# Nanobody mutations at the surface of histidinol-phosphatase

The binder covers a patch of loops and neighboring helices on histidinol-phosphatase from Christensenella, where aromatic side chains lie among acidic and basic ones. It is a nanobody, and it reaches this surface with all three CDR loops and part of its framework. All structures and binding effects here are computed rather than measured, and may be mistaken.

Target sequence: MFDYHIHSNVSHDAYDSPVRVAMAAKEKGFAEICFTEHQEIDYPYPEEGMVTLDDALYDRELRKARERVPGIGIKKGVEVSLMPGSLQKIAGYIGSREFDFVIASQHTIKEKDPYFGDSFEGKTLRQAQREYLEEMLFDLEHYEDFDVAGHIGYLDKYLPNIDSLKEKTPFEYRDFPDLLDAILKSVILRGKGIEVNTSNYSVYEWPTPIKSVLKRFYELGGEVVTVGSDAHVADKVGWRFADAAEYMKECGARYVCRFSGRVPEFVPLEKF

Starting nanobody: EVQLVESGGGLVQAGGSLRLSCVASGINLRRRERAWYRQPPGNERDWVATIEYALIDEADSVKGRFTVSRDNAKNTLYLQMNSLEPEDTATYYCWDFHRRIWGQGTLVTVSS

Backbone model:
């Protein structure tokens, strides 16, 4: 098994060191992990203390982890947050660094993060979901230097906490077929992929993306898929991966990808 | 000012129970992912449990013995600790993931 979405204390929102995370993963029998620390360029909540990725610290902490935790593969990745006004800055950052793997995530809609709930203010559920997908499509069409699109459906994870919404139904493929096809085709036609993210199990009985969207990805000829826990604590590395593998099999998956130097390796799902 | 304040620690005999509290001010608990960590003497802080919306997830070493809950009206996170063992001796901390803030900690000592 390998986990391709992990945060350590190099990210602003986690505490456990890369050494600690690698030890936990090795104890669970993981062959490899990929750290994907946050790069939150121009994050619109200055009071939250968001920091840009400290590259020198990141390299030192990964070197420590490789030295102190032999017998597990450690890859260097990044989770970059896309925003329309910041794409050139993001491209400059990613293009000047060496990563094994890059996740392009849509964490904000019109400079508001659903995590805080203000993304839904003054909107119907379907209006908020449409805006999320429209901005994701814009960002993915105008940003090229990534390997997978992160957790498609991120907005819906926060629905249970939104008191102002009468209806709290996650979107399905059928709700936005043209937008979702455009998003998925923009990824597939450029040889990129999508992430299956297990953190959504904290709210629902499925990972992101929802089954109808993941099935459509394969129907459109999508091949590159990674699996990530989005762990912010070491003990959650690989969380619910057995359930995610079964889910992916039901959607038509045959492979799970891991990466070296931005190049995918296709591993048969039954050997994952 | 954003603060997390832990309380409820003390000396307890093995097999006993304690309830820890973490009172937040300057931020609302309702929309925040929170964790309990503990620091045994001379060691690093270890993850104990996280609450995220309705999901509670616990370290294997405390599963079945510790329970996390919250009271949003009081802006308070709780850790109910039962069947305490000497290995549970540590300073217990409340952590907010996004603000990267700790409380001052509360000491729990479990005697044999």
């Amino acid at each position: 098994m390998f986990d391709y979405h992990i945060h350590s204390n190099v990210s602003h929102d986690a505490y456990d060191s890369p050494v600690r995370v690698a030890m936990a993963a090795k104890e669970k029998g993981f062959a490899e992990i990929c750290f994907t620390e946050h790069q939150e360029i121009d994050y619109p909540y200055p009071e939250e203390g968001m920091v840009t990725l400290d590259d020198a610290l990141y390299d030192r902490e990964l070197r420590k982890a490789r030295e102190r935790v032999p017998g597990i593969g450690i890859k260097k990745g990044v989770e970059v947050s896309l925003m329309p006004g910041s794409l050139q800055k993001i491209a400059g950052y990613i293009g000047s660094r060496e990563f094994d793997f890059v996740i392009a995530s849509q964490h904000t809609i019109k400079e508001k993060d659903p995590y805080f709930g203000d993304s839904f203010e003054g909107k119907t559920l379907r209006q908020a979901q449409r805006e999320y997908l429209e901005e994701m499509l814009f960002d993915l069409e105008h940003y090229e230097d990534f390997d997978v699109a992160g957790h498609i459906g991120y907005l819906d994870k926060y629905l249970p906490n939104i008191d102002s919404l009468k209806e709290k139904t996650p979107f399905e493929y059928r709700d936005f077929p043209d937008l979702l096809d455009a998003i998925l085709k923009s990824v597939i036609l450029r040889g990129k992929g999508i992430e299956v993210n297990t953190s959504n199990y904290s709210v629902y009985e499925w990972p992101t993306p929802i089954k109808s969207v993941l099935k459509r990805f394969y129907e459109l000829g999508g091949e590159v898929v990674t699996v990530g826990s989005d762990a912010h604590v070491a003990d959650k590395v690989g969380w619910r991966f057995a359930d995610a593998a079964e889910y992916m099999k039901e959607c038509g998956a045959r492979y799970v990808c891991r990466f070296s130097g931005r190049v995918p390796e296709f591993v048969p799902l039954e050997k994952f | 000012e954003v603060q997390l304040v832990e309380s409820g620690g003390g000396l307890v005999q093995a097999g006993g129970s304690l309830r820890l509290s973490c009172v937040a001010s300057g931020i609302n608990l309702r929309r925040r992912e929170r964790a309990w960590y503990r620091q045994p003497p001379g060691n690093e802080r270890d993850w104990v449990a996280t609450i995220e919306y309705a999901l509670i997830d616990e370290a294997d070493s405390v599963k079945g013995r510790f329970t996390v809950s919250r009271d949003n009206a009081k802006n308070t996170l709780y850790l109910q600790m039962n069947s305490l063992e000497p290995e549970d001796t540590a300073t217990y901390y409340c952590w907010d993931f996004h603000r990267r803030i700790w409380g001052q900690g509360t000491l729990v000592t479990v005697s044999s």

Numbering is sequential along each chain, without an antibody scheme. Each mutant is made from and compared with the parent, the best design so far.

## R31H, T50I, F97L

Predicted affinity decreases. In CDR1, Arg31 hydrogen-bonds to the backbone of target Phe116, whereas histidine only grazes the area. Ile50 adds little, and Leu97 trades the phenylalanine's contacts with target Asp13 and Val233 for His232. New salt bridges form elsewhere, but the framework loses contacts with target Arg20.

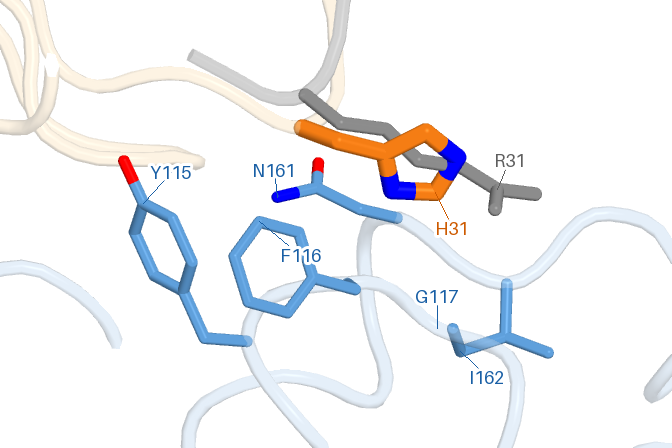
R31H near target Tyr115, Phe116 and Asn161, with the old side chain gray, the new one orange and target residues blue. Throughout, dashed lines are the polar contacts of just the one model drawn; the text follows the consensus of the predictions, so the two can differ.

## R31G, L55I, H98R

This mutant is computed to be favorable and becomes the parent. In CDR3, Arg98 keeps the histidine's contact with target Tyr115 and adds His12 and a salt bridge to Glu48, plausibly through its greater reach and positive charge. Ile55 settles against target Asn161 and Val203, where leucine hardly met the surface. Gly31 gives up the hydrogen bond to target Phe116, so that bond appears dispensable.

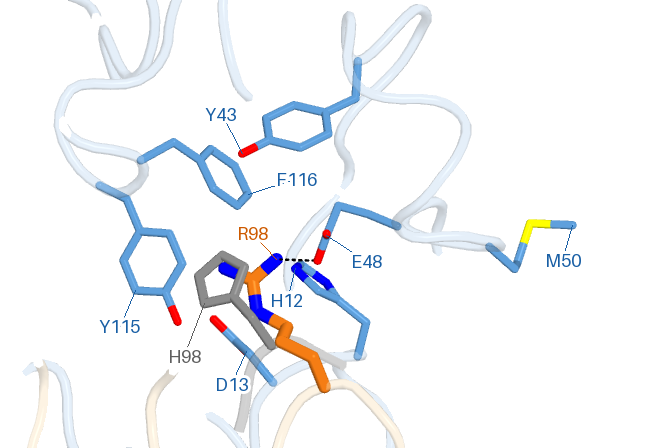
H98R beside target His12, Glu48 and Tyr115.

## E33V, Y53L, D57Y

Together these lower predicted affinity. In CDR2, Leu53 rests against target Lys157 and Val203, giving up the tyrosine's hydrogen bond to Asp163. Tyr57 still reaches target Lys236, but without the aspartate's salt bridge or its hydrogen bond to Ser202. Val33 loses only a faint contact. The lost polar interactions may outweigh the new packing.

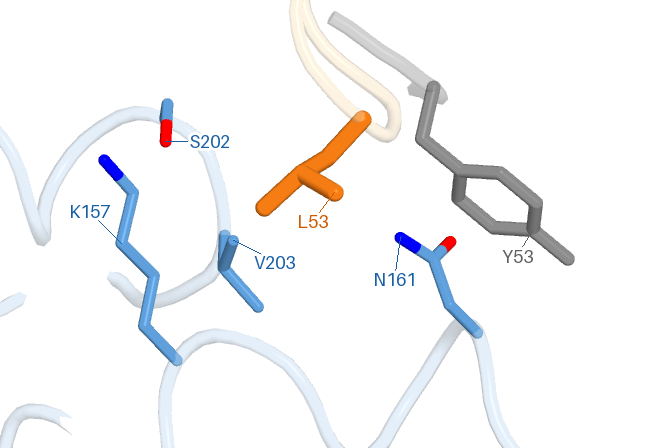
Y53L near target Lys157 and Val203, with the old binder superimposed on the new pose.

## R32T, E52I, A54F

Predicted affinity falls sharply. Short, neutral Thr32 cannot replace the arginine's salt bridge to target Glu48, a likely contributor. Ile52 lies against target Tyr115 as glutamate did. Phe54 keeps contact with target Pro160 but loses the alanine's backbone hydrogen bond to Asn161.

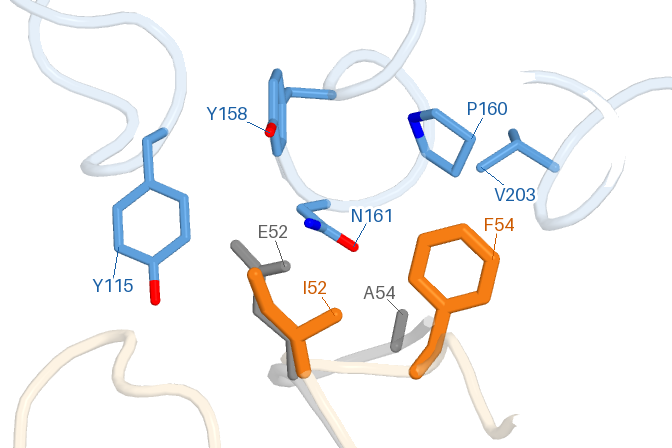
E52I and A54F near target Tyr115, Pro160 and Asn161.

## A54K, R98K, R100K

The three lysines are computed to be unfavorable. Lys54 makes no lasting contact where alanine met target Pro160 and Asn161. Lys98 stays near target Glu48 without the salt bridge. Arg100 hydrogen-bonds to the backbone of target Asn9, Ser11, His12 and Ala14, and lysine keeps only the Ser11 bond. Preserving charge does not preserve the contacts of arginine's broad guanidinium group.

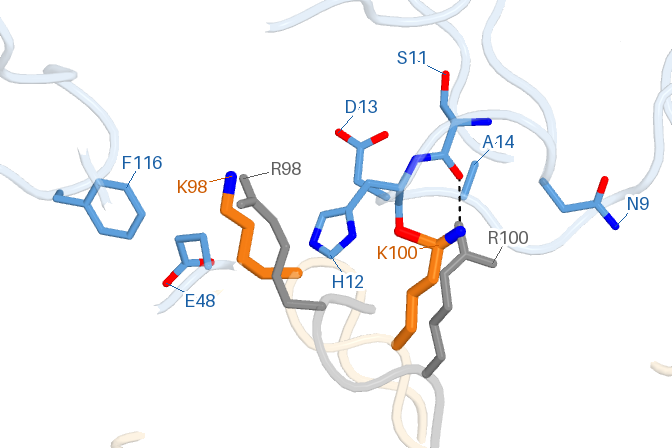
R100K and R98K beside target Ser11, His12 and Glu48.

## F97N, R98D, R100F

Predicted affinity decreases greatly. The mutant cannot be placed reliably on the target, so its contacts are unknown. Asp98 would bring a negative charge to where arginine paired with target Glu48, while the other mutations remove the ring at 97 and the hydrogen-bonding side chain at 100.

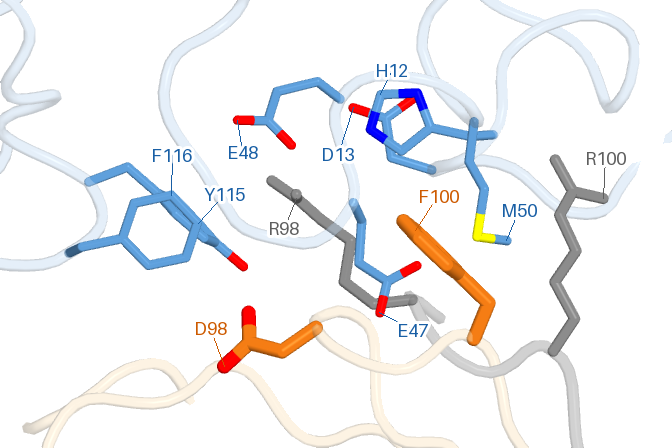
R100F and R98D with target His12, Glu48 and Tyr115.

## A54Q, F97Y, R98W

The combination is computed to be unfavorable. Trp98 spreads over target His12, Tyr43, Glu48, Tyr115 and Phe116, but forms no salt bridge, suggesting that broader contact is a poor substitute for charge here. Tyr97 exchanges target Val233 for Ala14. Gln54 only brushes target Pro160 and loses the backbone bond to Asn161.

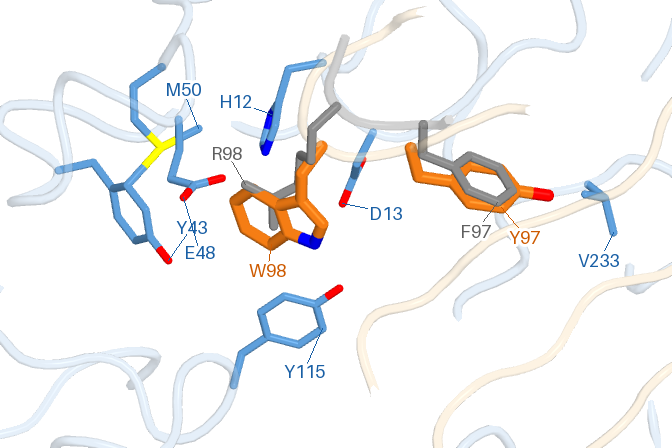
R98W and F97Y near target Asp13, Tyr43, Glu48 and Tyr115.

## Y53H, F97L, R100N

Predicted affinity is essentially unchanged, and the parent stays. His53 hydrogen-bonds to the backbone of target Asn161 instead of to Asp163. Leu97 makes only faint contact, and Asn100 loses the arginine's whole hydrogen-bond network. Either that network and the Phe97 ring matter less than they appear to, or gains elsewhere offset them.

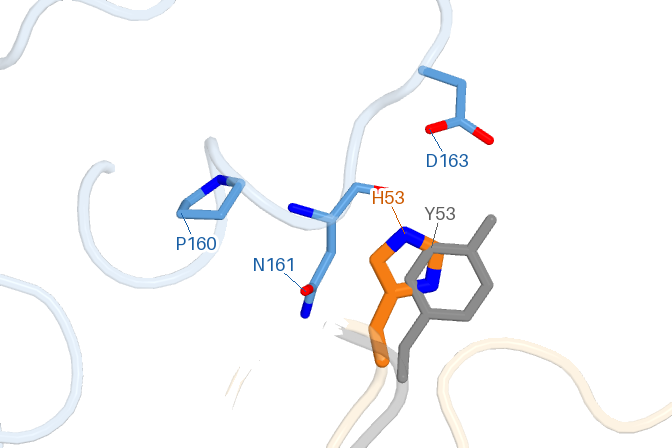
Y53H beside target Pro160, Asn161 and Asp163.

## R30K, Y53L, A54R

Predicted affinity increases, making this the new parent. Lys30 forms a salt bridge with target Asp163, where arginine had no stable partner. Leu53 leaves Asp163 and nestles against target Lys157, Tyr158 and Val203, whose nonpolar portions suit it. Arg54 keeps the Pro160 contact, and its backbone now bonds to target Ser202 instead of Asn161.

Y53L also appeared in an unfavorable mutant, so its companions seem to matter. Lys30 may help by taking over the target aspartate that Tyr53 releases.

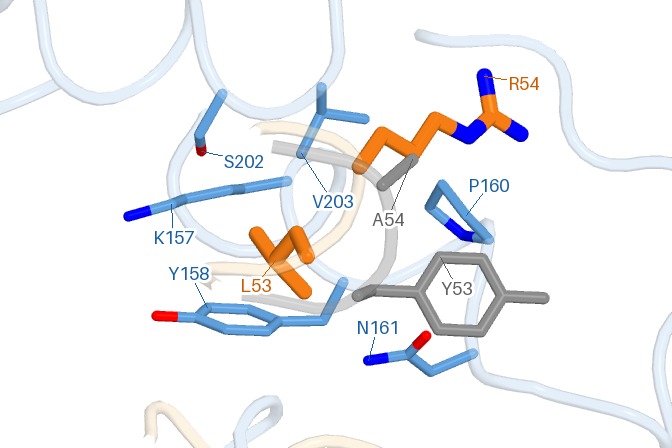
Y53L and A54R near target Tyr158, Pro160 and Val203, with the old binder superimposed on the new pose.

## G31F, R32E, R99K

This mutant is computed to be strongly unfavorable. Phe31 gains contact with target Phe116, but Glu32 reverses a charge that paired with target Glu48. Lys99 also loses the arginine's salt bridge to Glu48 and its backbone bond to Glu47. Weakened pairing with this acidic loop is a likely cause, and binder Lys30 loses its salt bridge too.

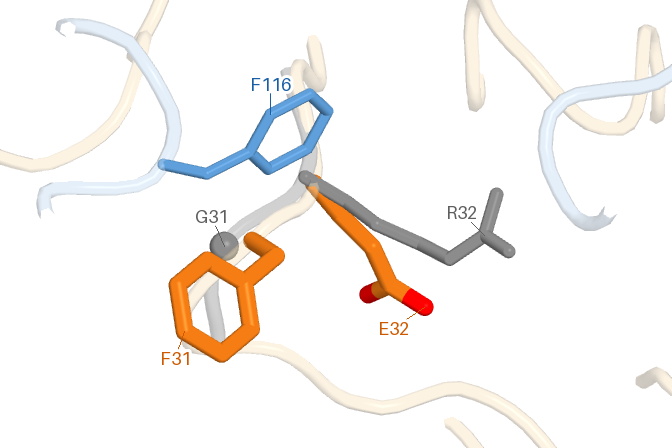
G31F and R32E with target Phe116, the old binder superimposed on the new pose.

## I56T, D57N, R100S

Predicted affinity rises, and the mutant replaces the parent. Position 56 has no stable contact before or after, and Asn57 skims target Lys236 and Trp239 as aspartate did. Ser100 keeps contact with target His12 and a hydrogen bond to its backbone, but drops the bond to Ser11. With other interactions also lost, the contacts do not explain the gain.

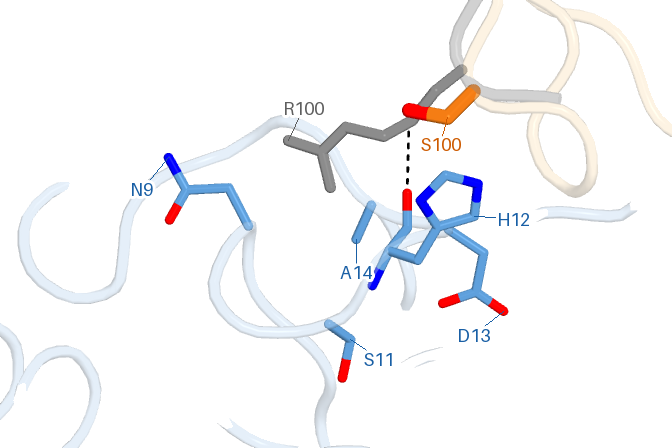
R100S beside target Ser11, His12 and Ala14.

## G31A, T50I, R98H

The result is a decrease in predicted affinity. In this parent, Arg98 forms a salt bridge with target Asp113 and hydrogen bonds to Tyr43 and Tyr154. The shorter, mostly neutral histidine loses these, bonding instead to target Glu48 and His12, which is probably a poor trade. Ala31 adds contact with target Asn161, and Ile50 stays marginal.

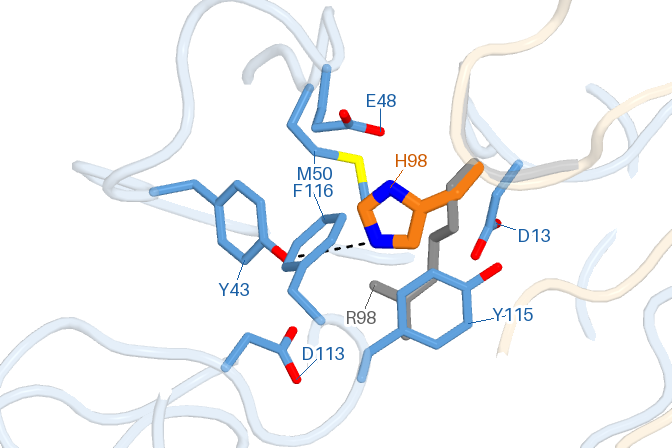
R98H near target Tyr43, Glu48, Asp113 and Tyr115.

## R32S, R98I, R99E

These mutations are computed to be highly unfavorable. Ser32 hydrogen-bonds to target Tyr115 but loses the Glu48 salt bridge. Ile98 lies against target Tyr115 and Phe116 with no charge to offer Asp113. Glu99 puts a negative charge beside target Glu48, probably turning attraction into repulsion.

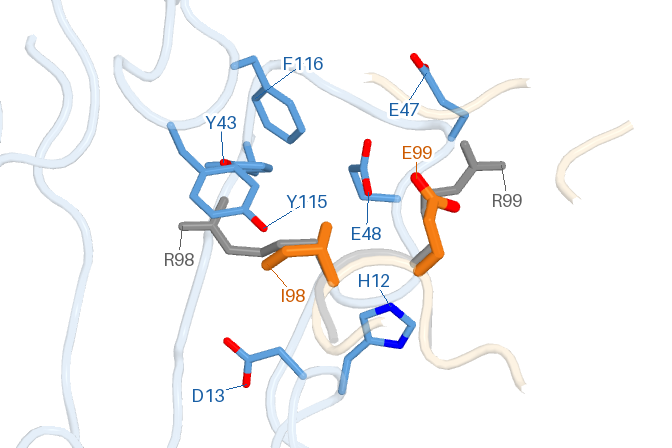
R98I and R99E near target Glu47, Glu48 and Tyr115.

## R54W, W95M, R98W

Predicted affinity drops steeply. Trp54 meets target Pro160 and Val203 as arginine did, and position 95 touches the target only lightly either way. Trp98 again covers the target's aromatic residues, but loses the arginine's bonds to Asp113, Tyr43 and Tyr154. Binder Arg32 also loses target Glu48, so missing charge pairs may account for much of the drop.

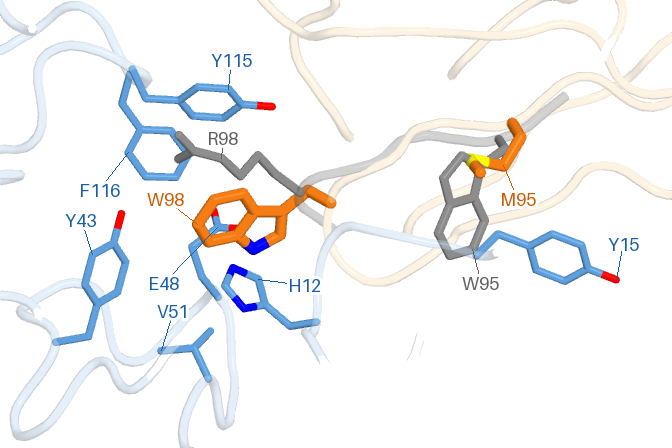
R98W and W95M near target Tyr15, Tyr43, Glu48 and Tyr115.

## What the predictions favor

The best design carries R30K, R31G, Y53L, A54R, L55I, I56T, D57N, H98R and R100S. Its predicted affinity is far higher than at the start, and its interface is modelled with confidence.

Final nanobody: EVQLVESGGGLVQAGGSLRLSCVASGINLKGRERAWYRQPPGNERDWVATIELRITNEADSVKGRFTVSRDNAKNTLYLQMNSLEPEDTATYYCWDFRRSIWGQGTLVTVSS

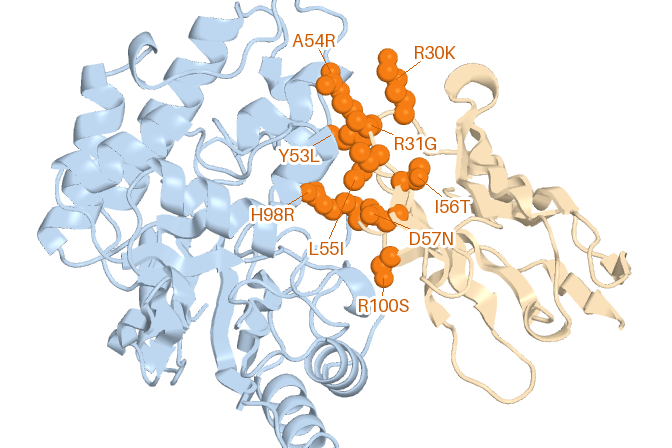
The final complex, with the target pale blue, the binder pale orange and side chains that differ from the start as orange spheres.

Because mutations come in groups, individual preferences are inferences. The clearest is for arginine facing the target's acidic residues: binder Arg32 and Arg99 at Glu48, and Arg98 at Asp113 among the tyrosines. Binder Lys30 adds a pairing with target Asp163.

In CDR2, the predictions favor nonpolar contact from Leu53, Ile55 and the stem of Arg54, across target Tyr158, Pro160, Val203 and Trp239, while Glu52 pairs with target Lys236. Binder Phe97 covers target His232 and Val233. Small residues suffice at binder positions 31 and 100.

The framework contacts are untested by mutation but persist in the final design. Binder Tyr37, Arg45 and Trp102 lie against target Tyr15, Trp47 meets target Val233, and Glu44 and Asp46 pair with target Arg20.

The predictions argue against acidic residues at binder positions 32, 98 and 99, against lysine as a stand-in at 98 or 99, and against trading the charge of Arg98 for aromatic bulk.